# Designing a minibinder against a GntR family regulator

The target is a GntR family transcriptional regulator from Natribacillus halophilus.

Target sequence: MLTIDARSTEPIYRQIINQIKEQVARGILKVDDKIPSVRELSSQIVVNPNTVSKAYQELEREGIIVTMRGRGTFINEYIPDEIPTKAIEHVRTQIKQIVLEGYYAGIEKEVMQDWVACYYNQLGGKS

Starting binder sequence: MIRREDFPSQDAWFDALGKAQFDAVGGRIPKSDEERTEMLRAFAREQGLTEEEIEAFIAWDFRQ

All structures and binding effects here are computed predictions, with no experimental measurement behind them.

## Helix 1 and the binder's C-terminal end

The first candidate is D15N/F62W, and the prediction amounts to a setback against the starting design, our initial reference. In binder helix 1, N15 keeps the hydrogen bonds that D15 makes to target N48. In helix 3, F62 only grazes target Y13 and K54, and W62 grazes K54 alone. Binder R36 also loses its hydrogen bond to target S53, but neither change can be singled out as the cause.

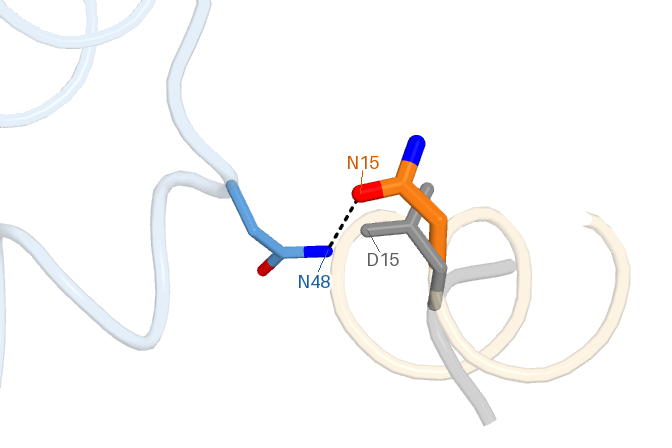
D15N beside target N48, with the old side chain in gray, the new one in orange and target residues in blue. Here and below, any dashes link polar atoms that lie close in one sampled model; the discussion ignores those that don't recur across predictions.

Binding is evaluated next for K19E/D61H, which is predicted to help. Binder K19 rests against target P49; E19 keeps that contact and adds a salt bridge to target R39, a plausible benefit of reversing the charge near an arginine. In helix 3, H61 packs against target N50, which D61 hardly reaches. Binder R36 shifts its backbone-directed hydrogen bond from target N50 to S53. Both changes enter the reference.

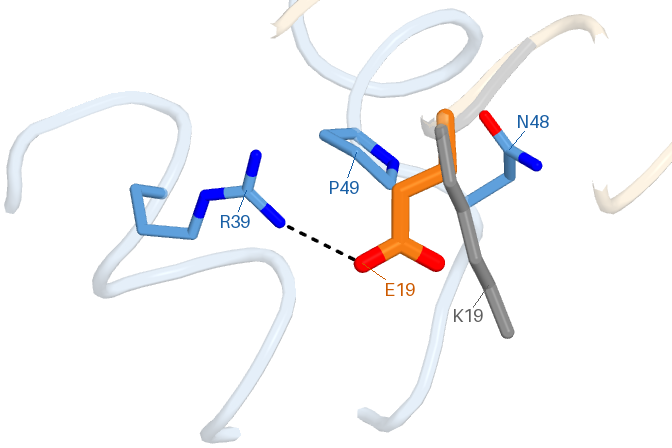
K19E with target R39, N48 and P49.

With Q47E/Q64D installed, the binder is expected to be inferior. Binder position 47, in helix 2, has no lasting target contact with either residue. The terminal Q64, however, pairs its backbone with those of target I12 and Y13 and leans on T51, whereas D64 only meets target P11. Binder Q21 also loses its hydrogen bond to target N50. The detached terminus is the likelier explanation.

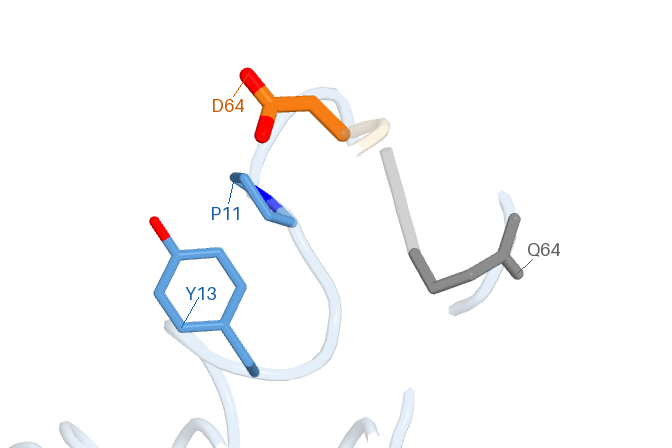
Q64D near target P11 and Y13, with the old binder laid onto the new pose.

Introduced into the reference, G18S/Q64D gives a predicted affinity that is severely compromised. Binder G18, in helix 1, hydrogen-bonds through its backbone to target N50, but this candidate has no reliable bound structure in which to inspect the serine. Since Q64D comes with it, the result says little about serine alone.

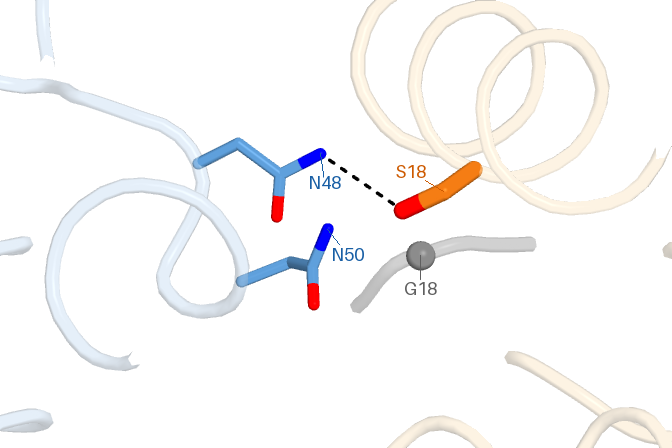
G18S beside target N48 and N50.

## Around target N50, K54 and Q57

For Q21E/D33Q, the computed verdict is a major setback. In the reference, binder Q21 hydrogen-bonds to target N50, while D33 in helix 2 forms a salt bridge with target K54 and a hydrogen bond with Q57. Glutamate cannot donate a hydrogen bond as glutamine can, and Q33 has no charge to offer a lysine. Either could matter, and no dependable pose emerges to separate them.

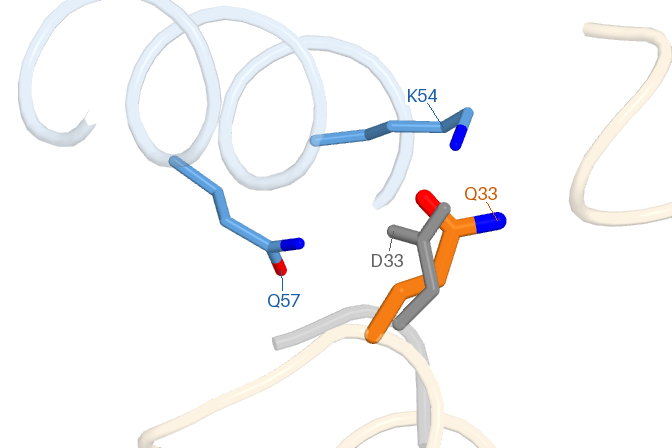
D33Q near target K54 and Q57, with the candidate laid onto the reference pose.

Evaluated by itself, G18A helps predicted binding. Binder A18 retains the backbone hydrogen bond to target N50 and now packs against that residue, while binder R36 gains a hydrogen bond to it. The methyl group probably fills a small gap, and alanine also favors a helix more than glycine does. G18A joins the reference.

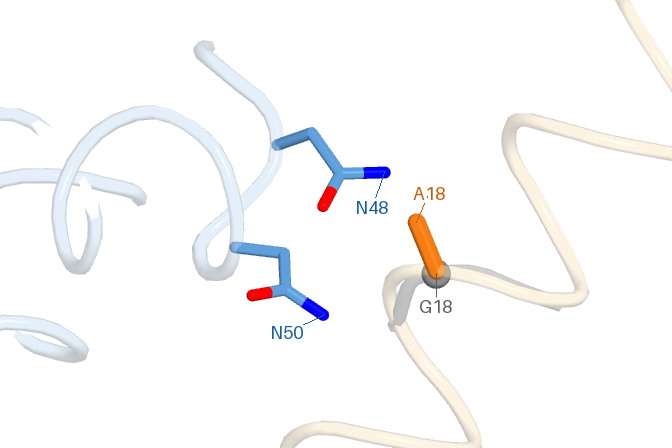
G18A beside target N48 and N50.

Carrying F62W/Q64D, the design is modelled as an inferior binder. Binder W62 lies against target K54 just as F62 does, so the larger ring finds no new partner. D64 again gives up the backbone pairing with target I12 and Y13 for a contact with P11, which may explain the decline. Binder H61 meanwhile trades packing against target N50 for a hydrogen bond.

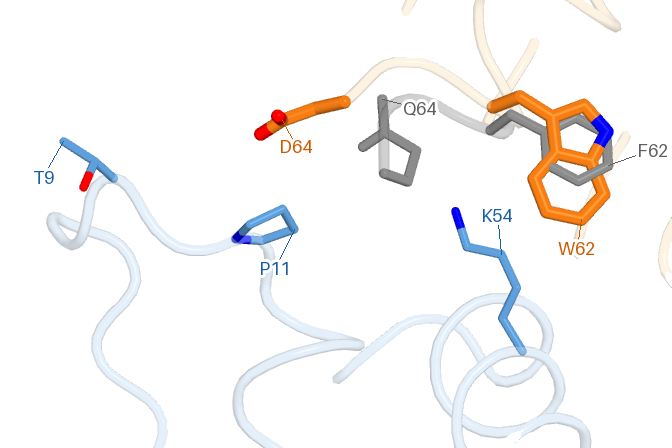
Q64D and F62W with target T9, P11 and K54, the old binder laid onto the new pose.

## Helix 1 and target R39 and P49

Introducing A18R/F22L sharply reduces the expected affinity, and the binder cannot be placed with confidence. In the reference, binder A18 sits against target N50, and F22 spreads across target V38, R39, P49, N50 and S53. Arginine may be too bulky for the first spot, and leucine may cover too little of the second.

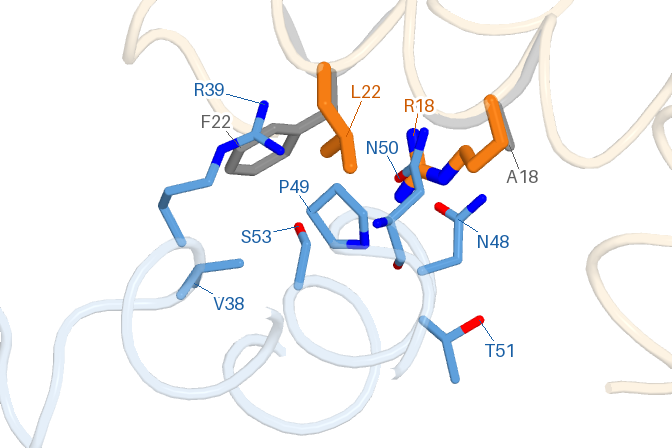
F22L and A18R near target V38, R39, P49 and N50, with the candidate laid onto the reference pose.

In summary, E19A/D23T is a large predicted setback. Binder E19 and D23, a helical turn apart, both form salt bridges with target R39. Neither alanine nor threonine can supply that charge, which may be why no trustworthy complex is obtained.

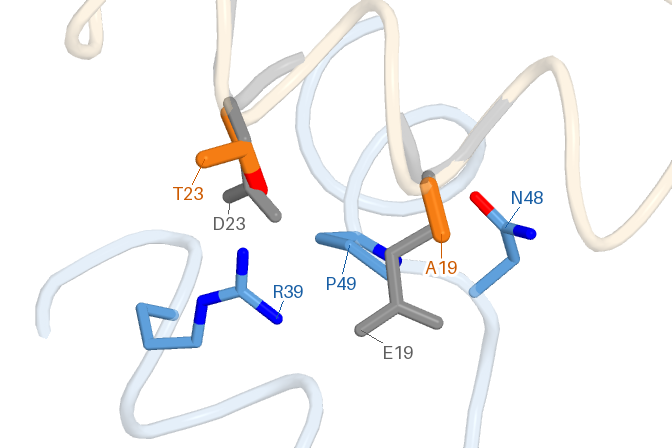
E19A and D23T near target R39, N48 and P49, with the candidate laid onto the reference pose.

Modelling turns to E19V/H61D, which hurts binding badly. Binder V19 still touches target P49 but cannot form the salt bridge to R39. D61 replaces the histidine's packing against target N50 and K54 with a backbone hydrogen bond to K54, and binder R36 loses contact with target S53. Much of what K19E/D61H brought is undone, though each position's share remains unknown.

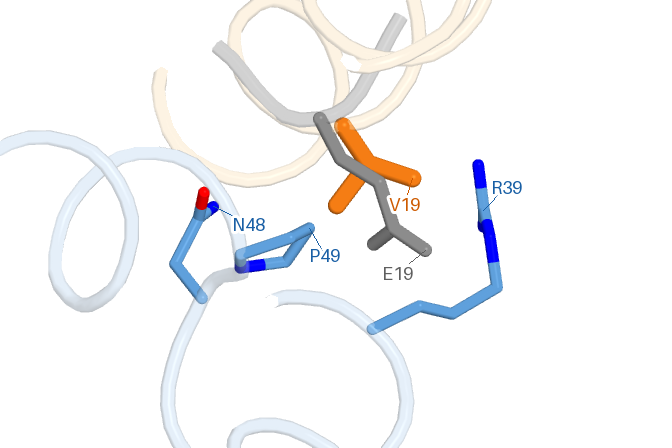
E19V with target R39, N48 and P49.

With F22V alone installed, the binder is predicted to be far inferior and has no credible pose. Valine is hydrophobic, but it is short and less at home in a helix. It probably cannot span the target surface from V38 to P49 and S53 that the phenylalanine ring covers.

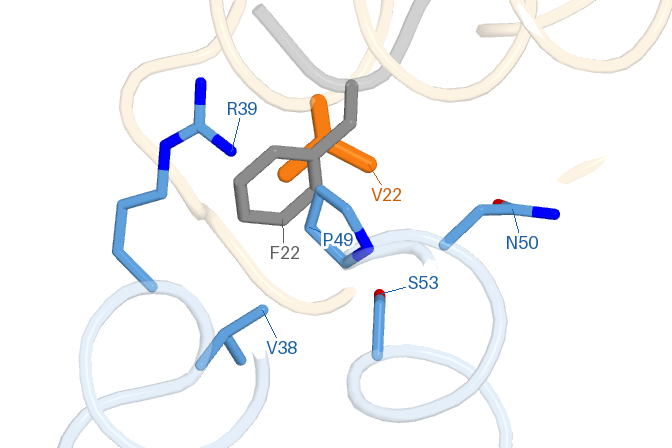
F22V with target V38, R39, P49, N50 and S53.

## The target-facing sides of helices 1 and 2

Introduced on its own, D33S leaves the computed affinity heavily compromised, again without a reliable pose. Binder D33 hydrogen-bonds to target Q57 and, in an earlier reference, also pairs with target K54. Serine is shorter and uncharged, so this site seems to need more than just a polar group.

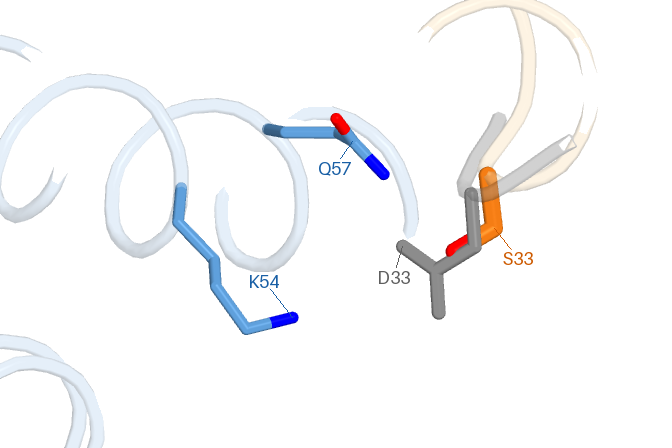
D33S near target K54 and Q57, with the candidate laid onto the reference pose.

The prediction for F22Y/D23E comes out as roughly neutral. Binder Y22 keeps the ring's contacts with target V38, P49, N50 and S53, though not R39, and E23 preserves the salt bridge to R39. Keeping an aromatic ring and a negative charge appears sufficient here, but brings no gain, so the reference stands.

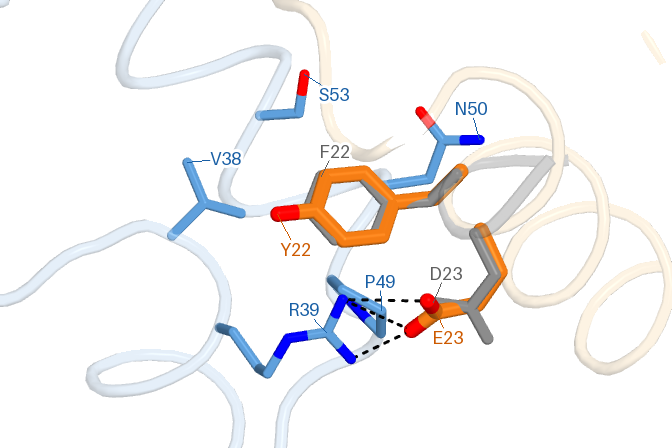
F22Y and D23E with target V38, R39, P49, N50 and S53.

When evaluated, A18S/K31Q is predicted to help binding. Binder S18 keeps the backbone hydrogen bond to target N50 and, in place of alanine's packing, adds side-chain hydrogen bonds to target N48 and N50. Binder position 31, in a loop, has no persistent target contact before or after. The hydroxyl is thus the likelier source of the gain, which suggests that serine alone does not explain the G18S/Q64D result. Both changes pass into the reference.

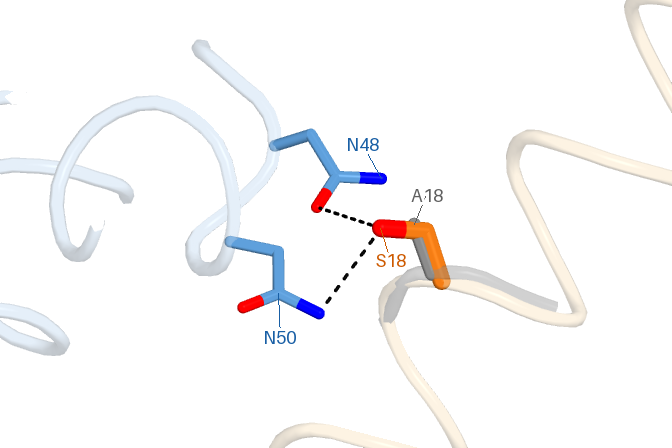
A18S beside target N48 and N50.

## The binder's loops and neighboring helices

With I29Y/P30N in place, the modelled binder is markedly inferior. In the loop before helix 2, binder I29 packs against target V38, Y56 and Q57. Y29 keeps these, reaches target S53 and E60, and hydrogen-bonds to T67, while binder position 30 stays marginal. Binder R36 and F62 lose hydrogen bonds to target S53 and K54, respectively. The contacts do not readily explain so large a drop; removing the proline may loosen the loop.

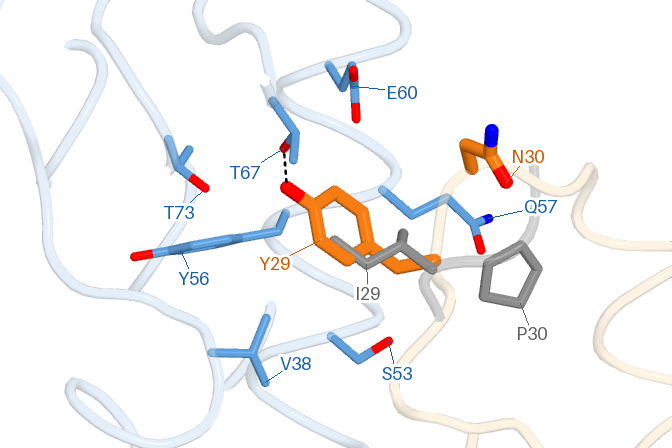
I29Y and P30N with target V38, S53, Y56, Q57, E60 and T67.

Placed in the reference, E19N/F22Q gives a greatly weakened predicted affinity and no convincing pose. The neutral amides remove both the charge that binder E19 offers target R39 and the ring that F22 lays over target V38 and P49. Either loss could be responsible.

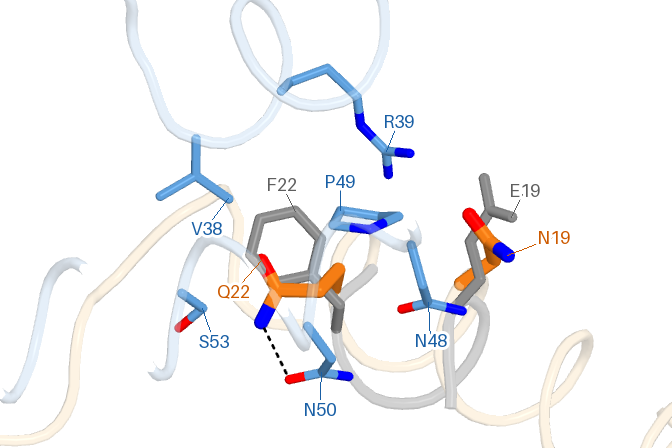
F22Q and E19N with target V38, R39, P49 and S53.

For I29V/L40V, the calculation points to a substantial setback. Binder V29 retains only target Q57, letting go of V38 and Y56. In helix 2, L40 brushes target N50, while V40 has no stable target contact. Binder H61 and F62 also stop packing against target K54. Shortening these side chains plausibly leaves gaps at the interface or within the binder.

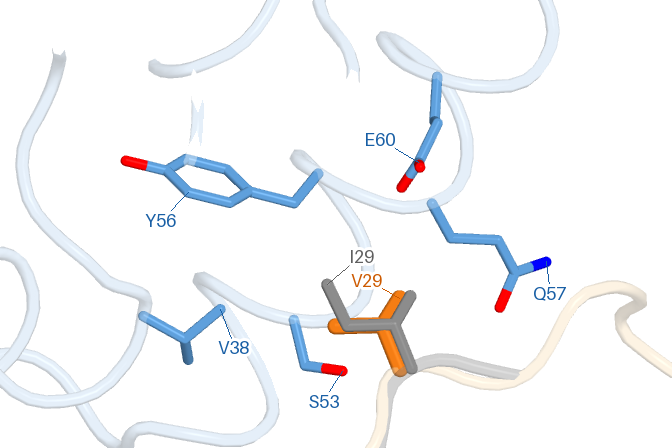
I29V with target V38, S53, Y56, Q57 and E60.

Binding is computed for D33Q/Q64Y, which hurts it severely and yields no dependable complex. The changes affect the binder's hydrogen bond to target Q57 and its terminal contacts with target I12, Y13 and T51. Given the D33S result, losing the aspartate might suffice, so the tyrosine's effect is unresolved.

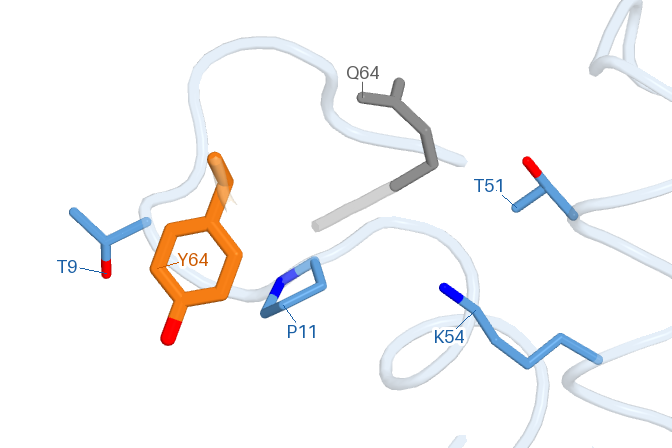
Q64Y near target T9, P11, T51 and K54, with the candidate laid onto the reference pose.

## What the target wants

The best design carries G18S/K19E/K31Q/D61H. It has a confidently modelled interface and is predicted to bind far better than the starting design.

Final binder sequence: MIRREDFPSQDAWFDALSEAQFDAVGGRIPQSDEERTEMLRAFAREQGLTEEEIEAFIAWHFRQ

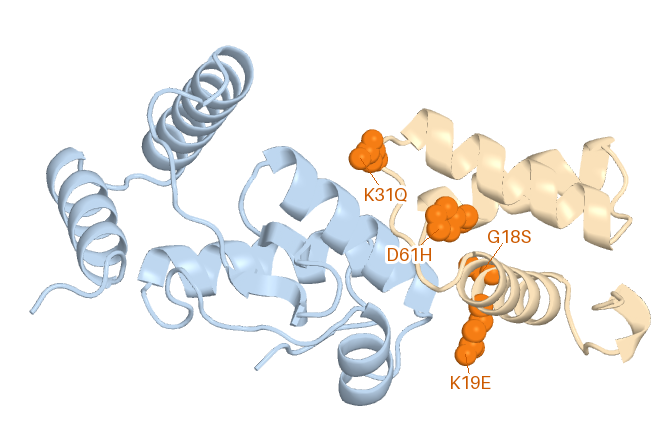
The final complex, with the target in pale blue, the binder in pale orange and side chains that differ from the start as orange spheres.

On binder helix 1, the predictions favor an aromatic ring at 22 over target V38 and P49, and acidic residues at 19 and 23 facing target R39. Position 18 suits a small side chain, preferably serine, that can hydrogen-bond to target N48 and N50, with binder D15 and Q21 completing that polar network.

Elsewhere, they favor isoleucine at binder position 29 against target V38 and Y56, and aspartate at 33 beside target Q57. Binder R36, never varied, links target N50, S53 and Q57. Binder H61 and F62 rest against target K54, and Q64 keeps the terminus paired with target I12 and Y13.

The clearest changes to avoid are valine at binder position 22 and serine at 33, each damaging by itself in the models. Evidence from paired changes also argues against removing the acids facing target R39, putting a bulky residue at 18, resizing I29 or placing aspartate at 64.